Side-chain choices in an antibody Fv against a carrier domain-containing protein

The target is a carrier domain-containing protein from Actinomycetes, or one domain of it: MDHDEALEKVKESILRVVPDADFTRLSPDEPLRETLDIDSMDFLGIVEVLIERTGLRIDEDDYPHLATLSSSADFLVTHGA

The starting binder is an antibody Fv: VH: QVQLQESGPGLVKPSETLSLTCTVSGFSSTSLGAHWVRQAPGKGLEWLGVIISNGIKKYNTPFTSRLTISVDTSKNQFSLKLSSVTAADTAVYYCARLHHGRQSHWGQGTLVTVSS VL: EIVLTQSPDFQSVTPKEKVTITCRASQSVRRFLHWYQQKPDQSPKLLIKHASQSMSGIPSRFSGSGSGTDFTLTINSLEAEDAATYYCQQSYDLDQTFGQGTKLEIK

Co-folded model of the target and the binder:
């Protein structure tokens, strides 16, 4: 998949856990959790949705790569292409 | 309505492994999995860990060497194993679904006594 | 590890009075602080999520406030059924923690 497709999968996955997420106030390189008020349980839920939608293996060591919209999309492109 | 029920032996000998099962029933699983929390008699709540239905898990740090949490999605079951138990592990053990965007659900709890 | 310290540990209270319970976190948990009620021989029940958001079916006499490190649970007109132990819990860190609990009894 390309980066734009990956970005949409990331946003859709976040919306599954945080339905009121507002991406118009979030630049792709801003920290997701701080900007959208995502707690650790929300984050684990987002990871679960990402795994379900992509089939990727995502471990705790991968979580730092999921810090922003852009880095999350890059992660999906790099590992799911 | 989601319901959780803990089951397992109520008595475990010191140095052995405590083993519990949490059965989830009711309506379709949401994806946030189950937490394990325990409460020693007369004491407060102690979070042990969480497992999500796809197998992602996190353990409370002091328990990482003794605790195993697992899931069997075909049976809608979550399991807890705590090895090398002592009297300090005597507690009521709860399984729970803690999703703070939704109503939390707790099992009734099961007392496990560690005694010779 | 984020430590949650509740105050008081115990309080004996008269019905219809206002009760205030505090929870202090050792570092900021932003708004990810939740309040549970546990009656004797029962499982904990979530009252307030995200510092101030009441769960459905919770009496309006319960309210929560705070952010960062200092949080308060208020019971505005205590009823006899509110005799219970109250716990704060944080979900900011992956290592979840509970406060030590505050036991309320009716005089």
């Amino acid at each position: 998949m390309d980066h734009d497709e990956a970005l949409e999968k990331v946003k859709e996955s976040i919306l599954r856990v945080v339905p009121d997420a507002d991406f118009t106030r979030l630049s792709p390189d801003e920290p997701l959790r701080e900007t959208l008020d995502i707690d650790s349980m929300d984050f684990l839920g987002i990871v679960e949705v990402l795994i379900e939608r992509t089939g990727l293996r995502i471990d705790e060591d991968d979580y730092p790569h999921l810090a922003t919209l852009s880095s999350s999309a890059d992660f999906l492109v790099t590992h799911g292409a | 309505q989601v319901q959780l029920q803990e089951s397992g032996p109520g008595l475990v000998k010191p140095s052995e492994t405590l083993s519990l099962t949490c059965t989830v029933s009711g309506f379709s699983s949401t994806s946030l999995g189950a937490h394990w929390v325990r409460q020693a008699p007369g004491k407060g709540l102690e979070w042990l860990g969480v497992i999500i239905s796809n197998g992602i898990k996190k353990y409370n740090t002091p328990f990482t060497s003794r605790l195993t949490i697992s899931v069997d999605t075909s049976k809608n079951q979550f399991s807890l194993k705590l090895s090398s138990v002592t009297a300090a592990d005597t507690a009521v053990y709860y399984c729970a679904r803690l999703h703070h965007g939704r109503q939390s659900h707790w099992g009734q709890g099961t007392l496990v006594t560690v005694s010779s | 590890e984020i430590v949650l310290t509740q105050s008081p540990d115990f309080q004996s209270v008269t019905p219809k009075e206002k009760v205030t319970i505090t929870c202090r976190a050792s570092q900021s948990v932003r708004r990810f602080l939740h309040w549970y009620q546990q009656k004797p021989d029962q499982s904990p029940k979530l009252l307030i999520k995200h510092a101030s958001q009441s769960m459905s079916g919770i009496p309006s006499r319960f309210s929560g406030s705070g952010s960062g490190t200092d949080f308060t649970l208020t019971i505005n007109s205590l009823e006899a059924e509110d005799a219970a132990t109250y716990y704060c819990q944080q979900s900011y860190d992956l290592d979840q923690t509970f406060g030590q609990g505050t036991k309320l009894e009716i005089k």

Heavy-chain residues take the prefix H:, light-chain residues take L:, and target residues have no prefix. Numbering runs sequentially along each chain. All structures and outcomes here are computed predictions, and none comes from an experiment.

The site consists of a loop, Asp37 to Asp39, and the helical surface around it. In the starting model, CDR-L1 lies against the loop, CDR-L3 hydrogen-bonds to Arg33, Asp39 and Ser40, and H:His35 rests on Met41. CDR-H2 covers Leu44, Val47, Glu48 and Ile51 and reaches Glu60. Each mutant is built on the current lead and compared with it, beginning with this design.

H:L32G removes a CDR-H1 side chain that only grazes Met41 and Glu48. Its predicted effect on binding is a wash, and the lead is unchanged. Glycine makes no lasting contact with the target, which suggests that the leucine contributes little.

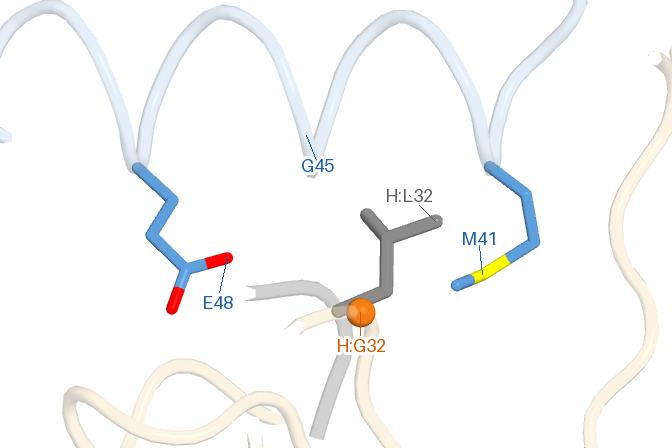
H:L32G near Met41, Gly45 and Glu48, with the old residue in gray, the new one in orange and the target's residues in blue. Each close-up shows one of several predicted models, with close polar atoms joined by dashes; only those that persist from model to model count as bonds in the text.

H:N54R replaces a CDR-H2 asparagine that sits just within reach of Glu48 and Ile51. With this mutation the computed affinity rises, and the mutant becomes the current lead. The arginine lies against Glu48 and forms salt bridges with Glu48 and Glu52, while H:Ile56 also gains contact with Glu48. A long, positive side chain probably suits these carboxylates better than a short, neutral amide.

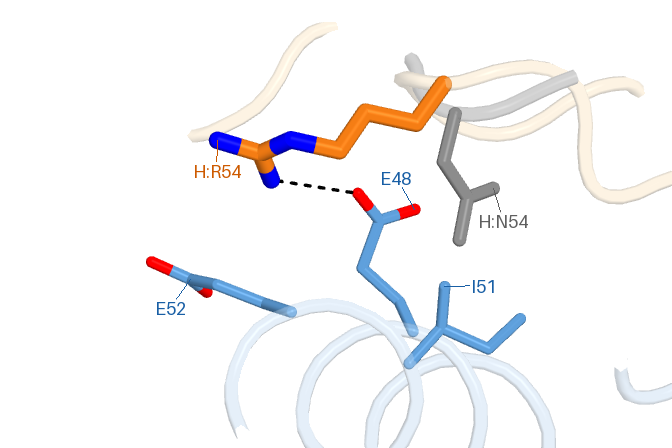
H:N54R with Glu48, Ile51 and Glu52 of the target.

L:L94H changes a CDR-L3 leucine that rests against Ser40 and Leu44. Introduced into the lead, it is predicted to impair binding, so leucine stays. The histidine only brushes Arg33 and Ser40. L:Ser91 gains packing against Asp39, but H:Lys58 loses its packing against Glu60. The polar ring seems a poorer partner for Leu44 than an aliphatic side chain.

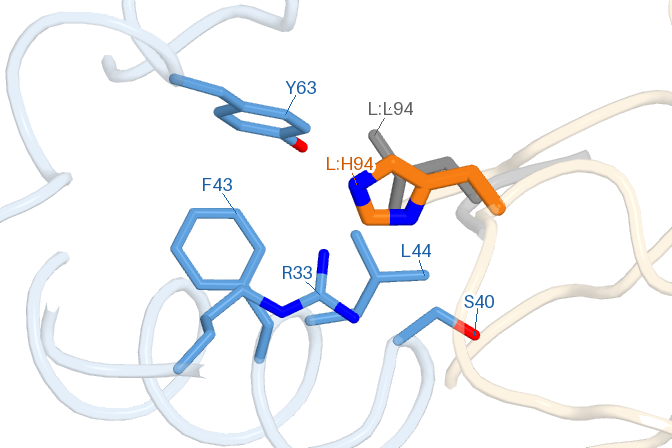
L:L94H among Arg33, Ser40, Phe43, Leu44 and Tyr63.

H:I52T alters a CDR-H2 isoleucine in contact with Leu44 and Glu48. With threonine in place, the binder is expected to outbind the current lead, and the mutation is carried forward. H:Thr52 hydrogen-bonds to Glu48. The backbones of H:Arg54 and H:Tyr59 gain bonds to Glu48 and Glu60, respectively, and H:Val50 meets Met41, although L:Leu94 leaves Leu44. Threonine keeps a branched shape while offering the carboxylate a hydroxyl, a likely source of the gain.

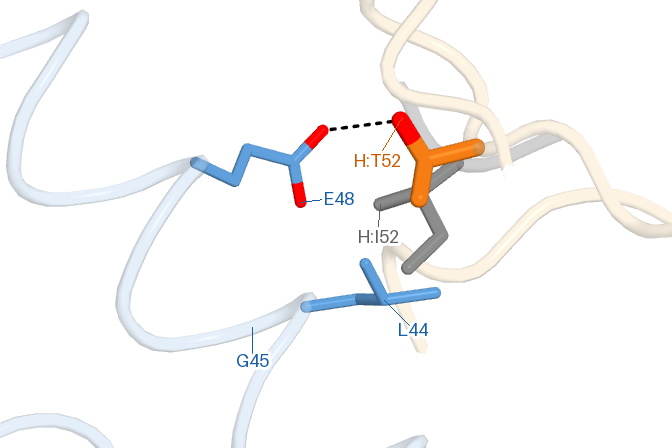
H:I52T beside Leu44, Gly45 and Glu48.

L:F32N replaces the CDR-L1 ring that spans Asp37, Ile38 and Asp39. Compared with the current lead, it produces far looser predicted binding and is dropped. Asparagine touches and hydrogen-bonds to Asp39 but leaves the rest of the loop. Among other adjustments, H:His35 and H:His100 lose their packing against Met41. A local hydrogen bond apparently cannot replace the broad cover of an aromatic ring.

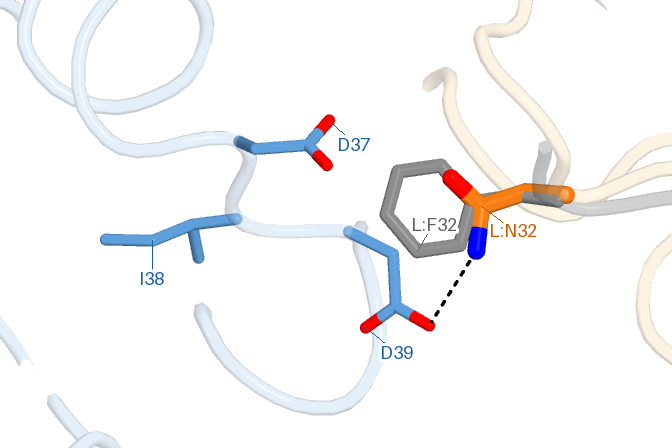
L:F32N at Asp37, Ile38 and Asp39.

H:K58F exchanges a CDR-H2 lysine that lies along Glu60 and forms a salt bridge with it. Modelled binding is severely impaired, and the lysine is retained. Phenylalanine still touches Glu60 but cannot pair with its charge, and the backbone hydrogen bonds from H:Lys57 to Tyr63 and from H:Tyr59 to Glu60 disappear. The charge pair probably helps hold this stretch of the binder against the target.

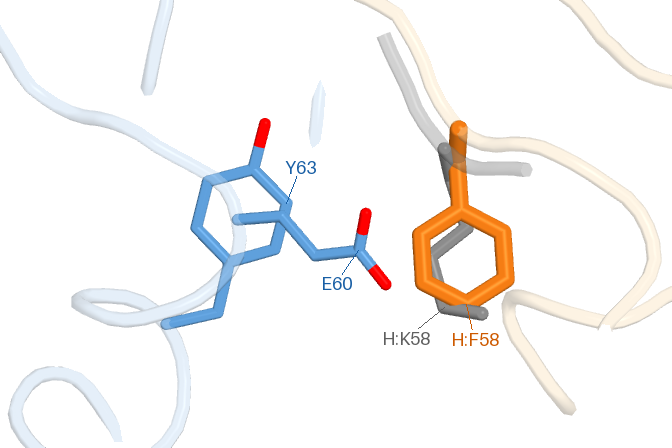
H:K58F with Glu60 and Tyr63.

L:Y92D changes a CDR-L3 tyrosine whose backbone hydrogen-bonds to Arg33 and Ser40. The prediction is a probable wash, and the lead stands. Aspartate makes only glancing contact with Arg33, Asp39 and Ser40, while L:Arg30 trades its bond to the backbone of Glu34 for bonds to the backbones of Arg33 and Ile38. The tyrosine ring seems dispensable, and the rearrangement may offset the lost bonds.

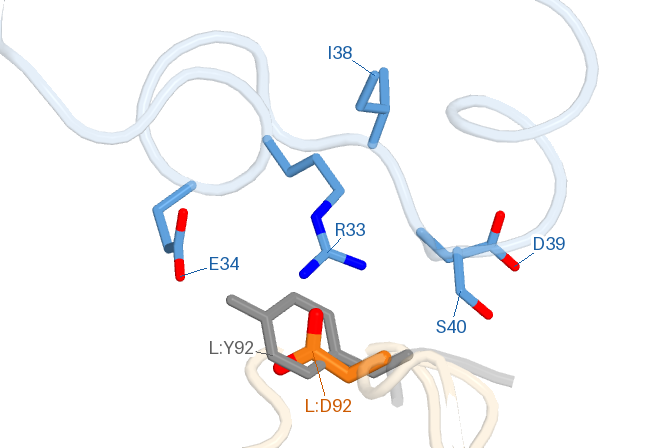
L:Y92D near Arg33, Glu34, Ile38, Asp39 and Ser40.

H:H99W/H:H100M replaces neighboring histidines in CDR-H3. H:His99 hydrogen-bonds to Asp39, and H:His100 touches Met41 and bonds to Asp42. When the binder is modified in this way, its computed affinity falls steeply, and neither mutation is kept. The binder shifts on the target, with tryptophan lying against Met41 and bonding to its backbone, and methionine only skimming Asp39 and Asp42. The backbone of H:Gly101 picks up Asp42, but the salt bridge from H:Lys58 to Glu60 breaks. Added bulk or the loss of polar partners for the aspartates could be responsible, and the mutations cannot be judged separately.

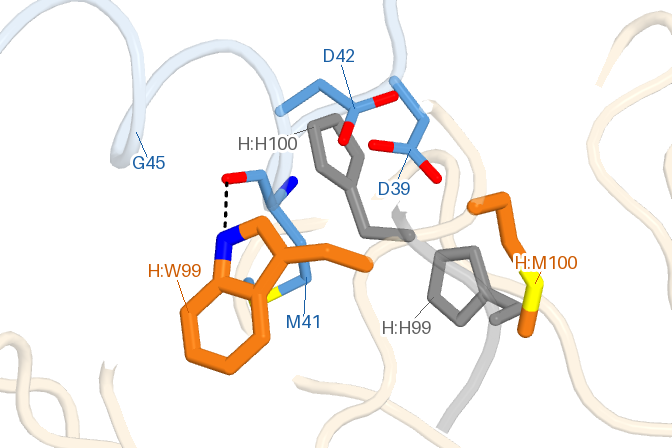
H:H99W/H:H100M with Asp39, Met41, Asp42 and Gly45, the old binder superimposed on the new pose.

H:S31I/L:Q96L combines a CDR-H1 position that has no persistent target contact with a CDR-L3 glutamine that, in this lead, lightly touches Ser40 and Met41. Introduced together, the mutations are predicted to impair binding greatly, and both are set aside. The isoleucine remains out of contact, while the leucine settles against Met41. H:Val50 loses Met41, and the backbone bonds of H:Lys57 and H:Tyr59 are lost, despite gains at Glu52 and Leu44. The leucine may disturb the fit around Met41, but an indirect effect of the isoleucine cannot be excluded.

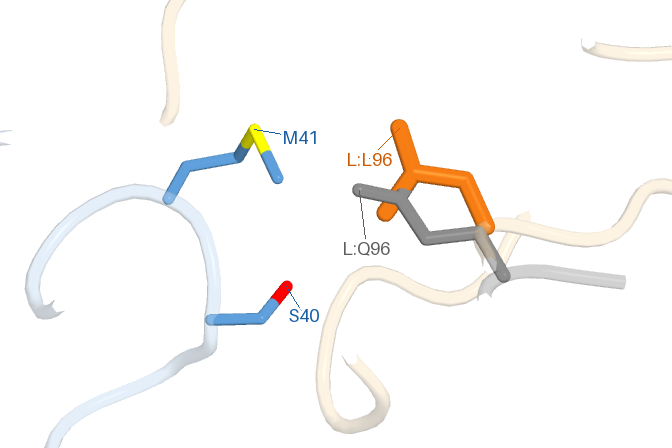
L:Q96L beside Ser40 and Met41.

L:S91F enlarges a CDR-L3 serine that hydrogen-bonds to Asp39 through its hydroxyl and to Ser40 through its backbone. With phenylalanine in place, the binder is expected to underperform the current lead, so serine remains. The ring lies against Asp39 and the residue keeps its backbone bonds, but the bond to Asp39 is gone, as are those from L:Tyr92 and L:Asp93 to Ser40. A small hydrogen-bond donor probably fits here better than a large ring.

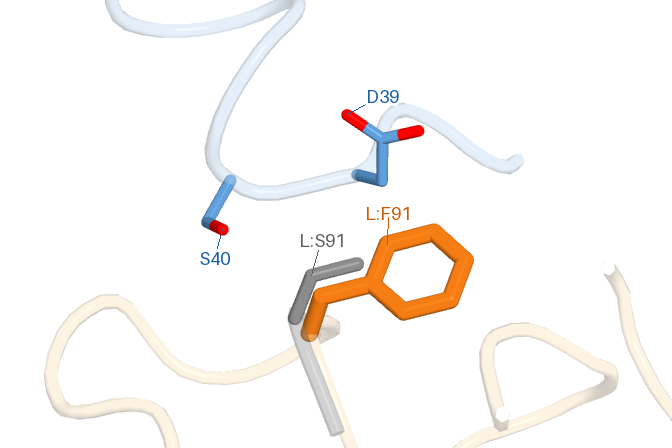
L:S91F at Asp39 and Ser40.

H:I56V trims a CDR-H2 isoleucine that contacts Val47, Glu48 and Ile51. Compared with the current lead, it produces tighter predicted binding and is adopted. Valine keeps Val47 and Glu48 and exchanges Ile51 for Leu44. The shorter side chain may sit more comfortably against the helix while remaining hydrophobic.

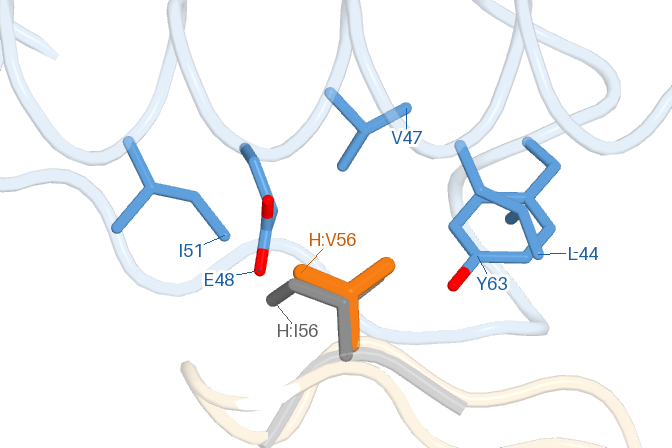
H:I56V among Leu44, Val47, Glu48, Ile51 and Tyr63.

H:L32S/L:Y92V changes the CDR-H1 leucine, which now has no lasting target contact, and the CDR-L3 tyrosine whose backbone bonds to Arg33 and Ser40. Modelled binding is improved, and both mutations enter the lead. The serine does not engage the target, and the valine only grazes Arg33, Asp39 and Ser40. Elsewhere, H:Lys58 gains packing against Tyr63 and L:Ser91 against Asp39, while L:Arg30 moves its hydrogen bond from the backbone of Glu34 to that of Ile38. The new residues' own contacts do not explain the gain, which may be indirect and cannot be assigned to either alone.

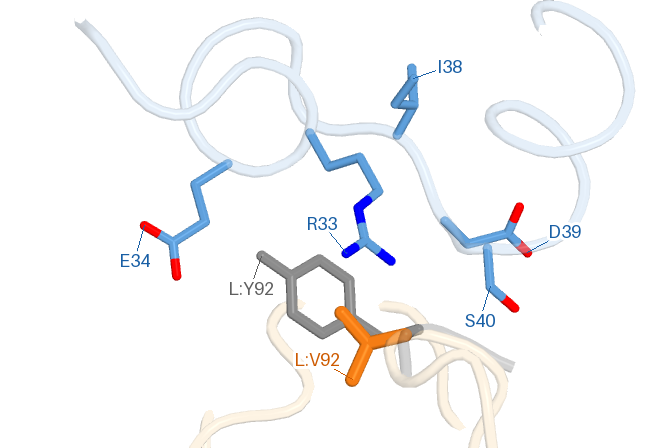
L:Y92V near Arg33, Glu34, Ile38, Asp39 and Ser40.

L:R30Y replaces a CDR-L1 arginine that forms a salt bridge with Asp37 and bonds to the backbone of Ile38. The predicted effect on binding is a large impairment, and the arginine is kept. The mutant cannot be placed reliably on the target, so its contacts are unknown. Loss of the positive charge beside Asp37 is a plausible cause.

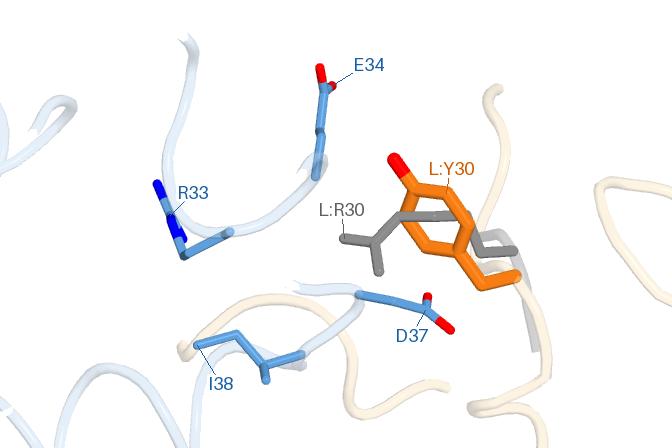
L:R30Y superimposed on the earlier design's pose, with Arg33, Glu34, Asp37 and Ile38.

H:R54K changes the CDR-H2 arginine, which in this lead rests on Glu48 and bonds to it through the binder's backbone, without its earlier salt bridges. Through this mutation the computed affinity holds steady, and the lead keeps arginine. Lysine reproduces the same contacts, suggesting that length and positive charge matter more than the particular charged group.

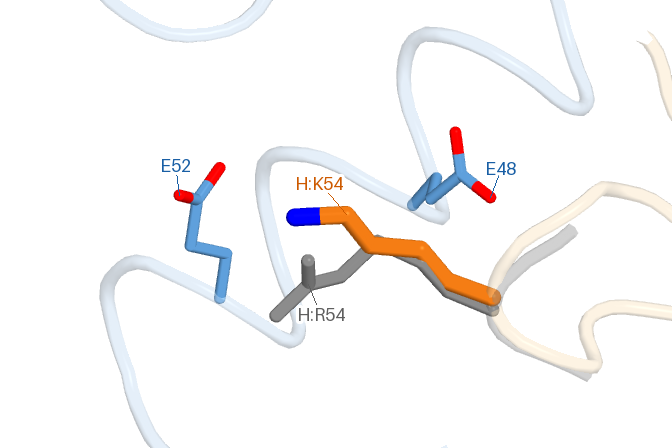
H:R54K beside Glu48 and Glu52.

H:R54N/L:R31N returns that arginine at Glu48 to asparagine and also replaces a CDR-L1 arginine that forms a salt bridge with Asp37. When introduced into the lead, the pair is predicted to impair binding severely, and it is rejected. H:Asn54 bonds to the backbone of Glu48, and L:Asn31 scarcely reaches Asp37. H:Thr52 loses its bond to Glu48, and H:Lys58 its contact with Tyr63. Removing positive charge opposite acidic residues is the likely cost. The earlier comparison at heavy-chain position 54 suggests that it bears part of the loss, but the share of L:R31N is unresolved.

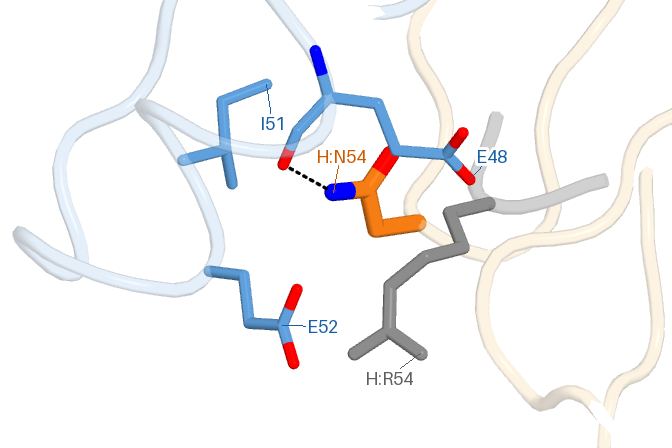
H:R54N with Glu48, Ile51 and Glu52.

H:R54N/H:H100Y pairs the same reversion with a change to the CDR-H3 histidine that touches Met41 and bonds to Asp42. With both in place, the binder is expected to fall far short of the current lead, and neither is retained. The modelled complex is too uncertain to show new contacts. Lost charge near Glu48 and a larger ring near Asp42 may each contribute, though the tyrosine is not tested alone.

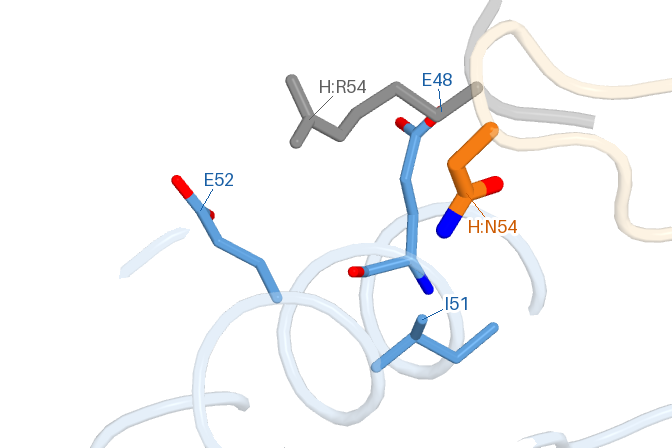
H:R54N superimposed on the earlier design's pose, with Glu48, Ile51 and Glu52.

L:F32Y adds a hydroxyl to the CDR-L1 ring covering Asp37, Ile38 and Asp39. Compared with the current lead, it produces equivalent predicted binding, and phenylalanine stays. Tyrosine preserves the packing and adds hydrogen bonds to the side chain and backbone of Asp37. Read alongside the asparagine mutant, this suggests that the ring does the main work. The extra bonds may merely repay the cost of taking polar groups out of water.

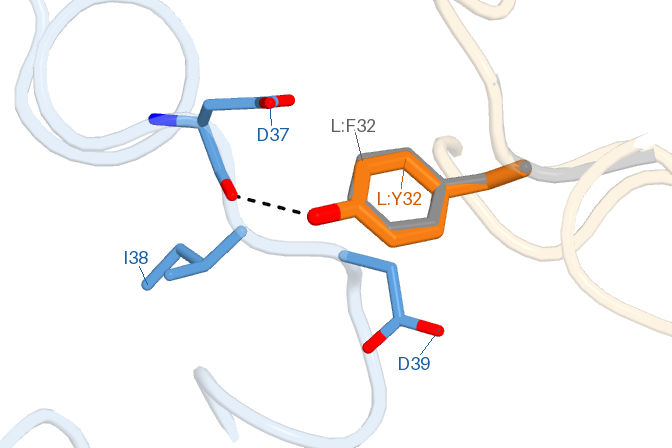
L:F32Y at Asp37, Ile38 and Asp39.

L:S91Y replaces the CDR-L3 serine that touches Asp39, hydrogen-bonds to it and holds Ser40 through its backbone. Predicted binding is impaired, and the lead is unchanged. Tyrosine keeps the packing and backbone bonds but makes no hydrogen bond to Asp39. L:Arg31 also loses its salt bridge with Asp37, L:Leu94 its contact with Leu44, and L:Gln96 its bond to Ser40. As with phenylalanine, the ring seems to unsettle its neighbors, and a hydroxyl at its far end apparently cannot stand in for that of serine.

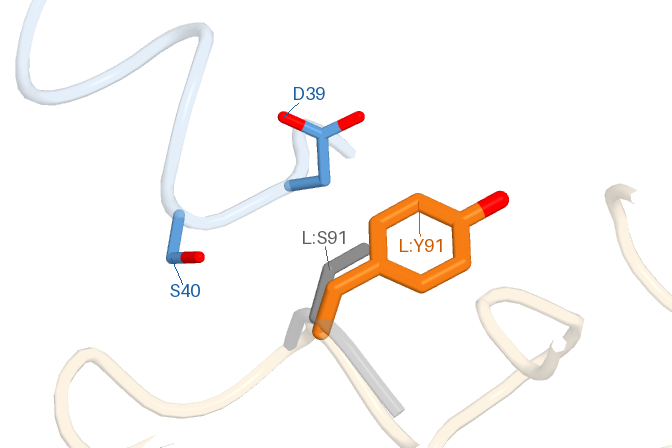
L:S91Y at Asp39 and Ser40.

The best design in the series carries H:L32S/H:I52T/H:N54R/H:I56V/L:Y92V. It is predicted to bind far better than the start, and its interface is modelled with confidence.

Its sequence is: VH: QVQLQESGPGLVKPSETLSLTCTVSGFSSTSSGAHWVRQAPGKGLEWLGVITSRGVKKYNTPFTSRLTISVDTSKNQFSLKLSSVTAADTAVYYCARLHHGRQSHWGQGTLVTVSS VL: EIVLTQSPDFQSVTPKEKVTITCRASQSVRRFLHWYQQKPDQSPKLLIKHASQSMSGIPSRFSGSGSGTDFTLTINSLEAEDAATYYCQQSVDLDQTFGQGTKLEIK

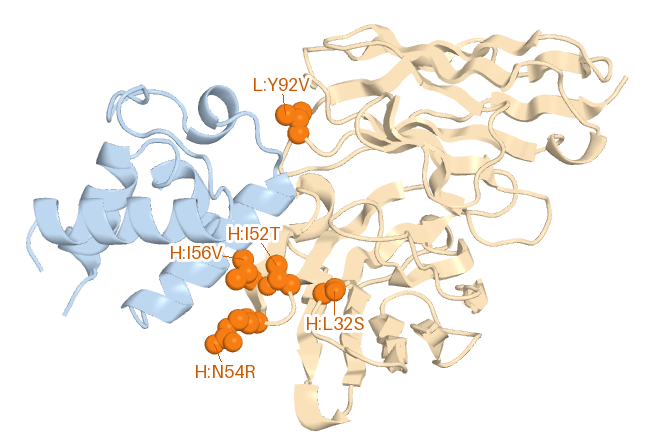
The whole final complex, with the target in pale blue, the binder in pale orange and the side chains that differ from the start as orange spheres.

Against this target, the predictions favor positive charges and hydrogen-bond donors opposite the acidic residues, with modest aliphatic side chains on the hydrophobic surface between them. In CDR-H2, this means threonine at H:52 and arginine or lysine at H:54 for Glu48, a compact valine at H:56 for Leu44 and Val47, and lysine at H:58 for Glu60. Around the target's loop, they favor arginine at L:30, phenylalanine or tyrosine at L:32, and a small serine at L:91. Leucine is preferred at L:94, where in the final model it contacts Arg33, Ser40, Phe43, Leu44 and Tyr63.

The predictions also support keeping L:Arg31, L:Gln96, H:His99 and H:His100, although that evidence comes only from paired mutations. Positions H:32 and L:92 appear more tolerant. The changes to avoid are those that remove positive charge facing Asp37, Glu48 or Glu60, take the ring away from L:32, place a bulky aromatic at L:91, or put a polar ring at L:94.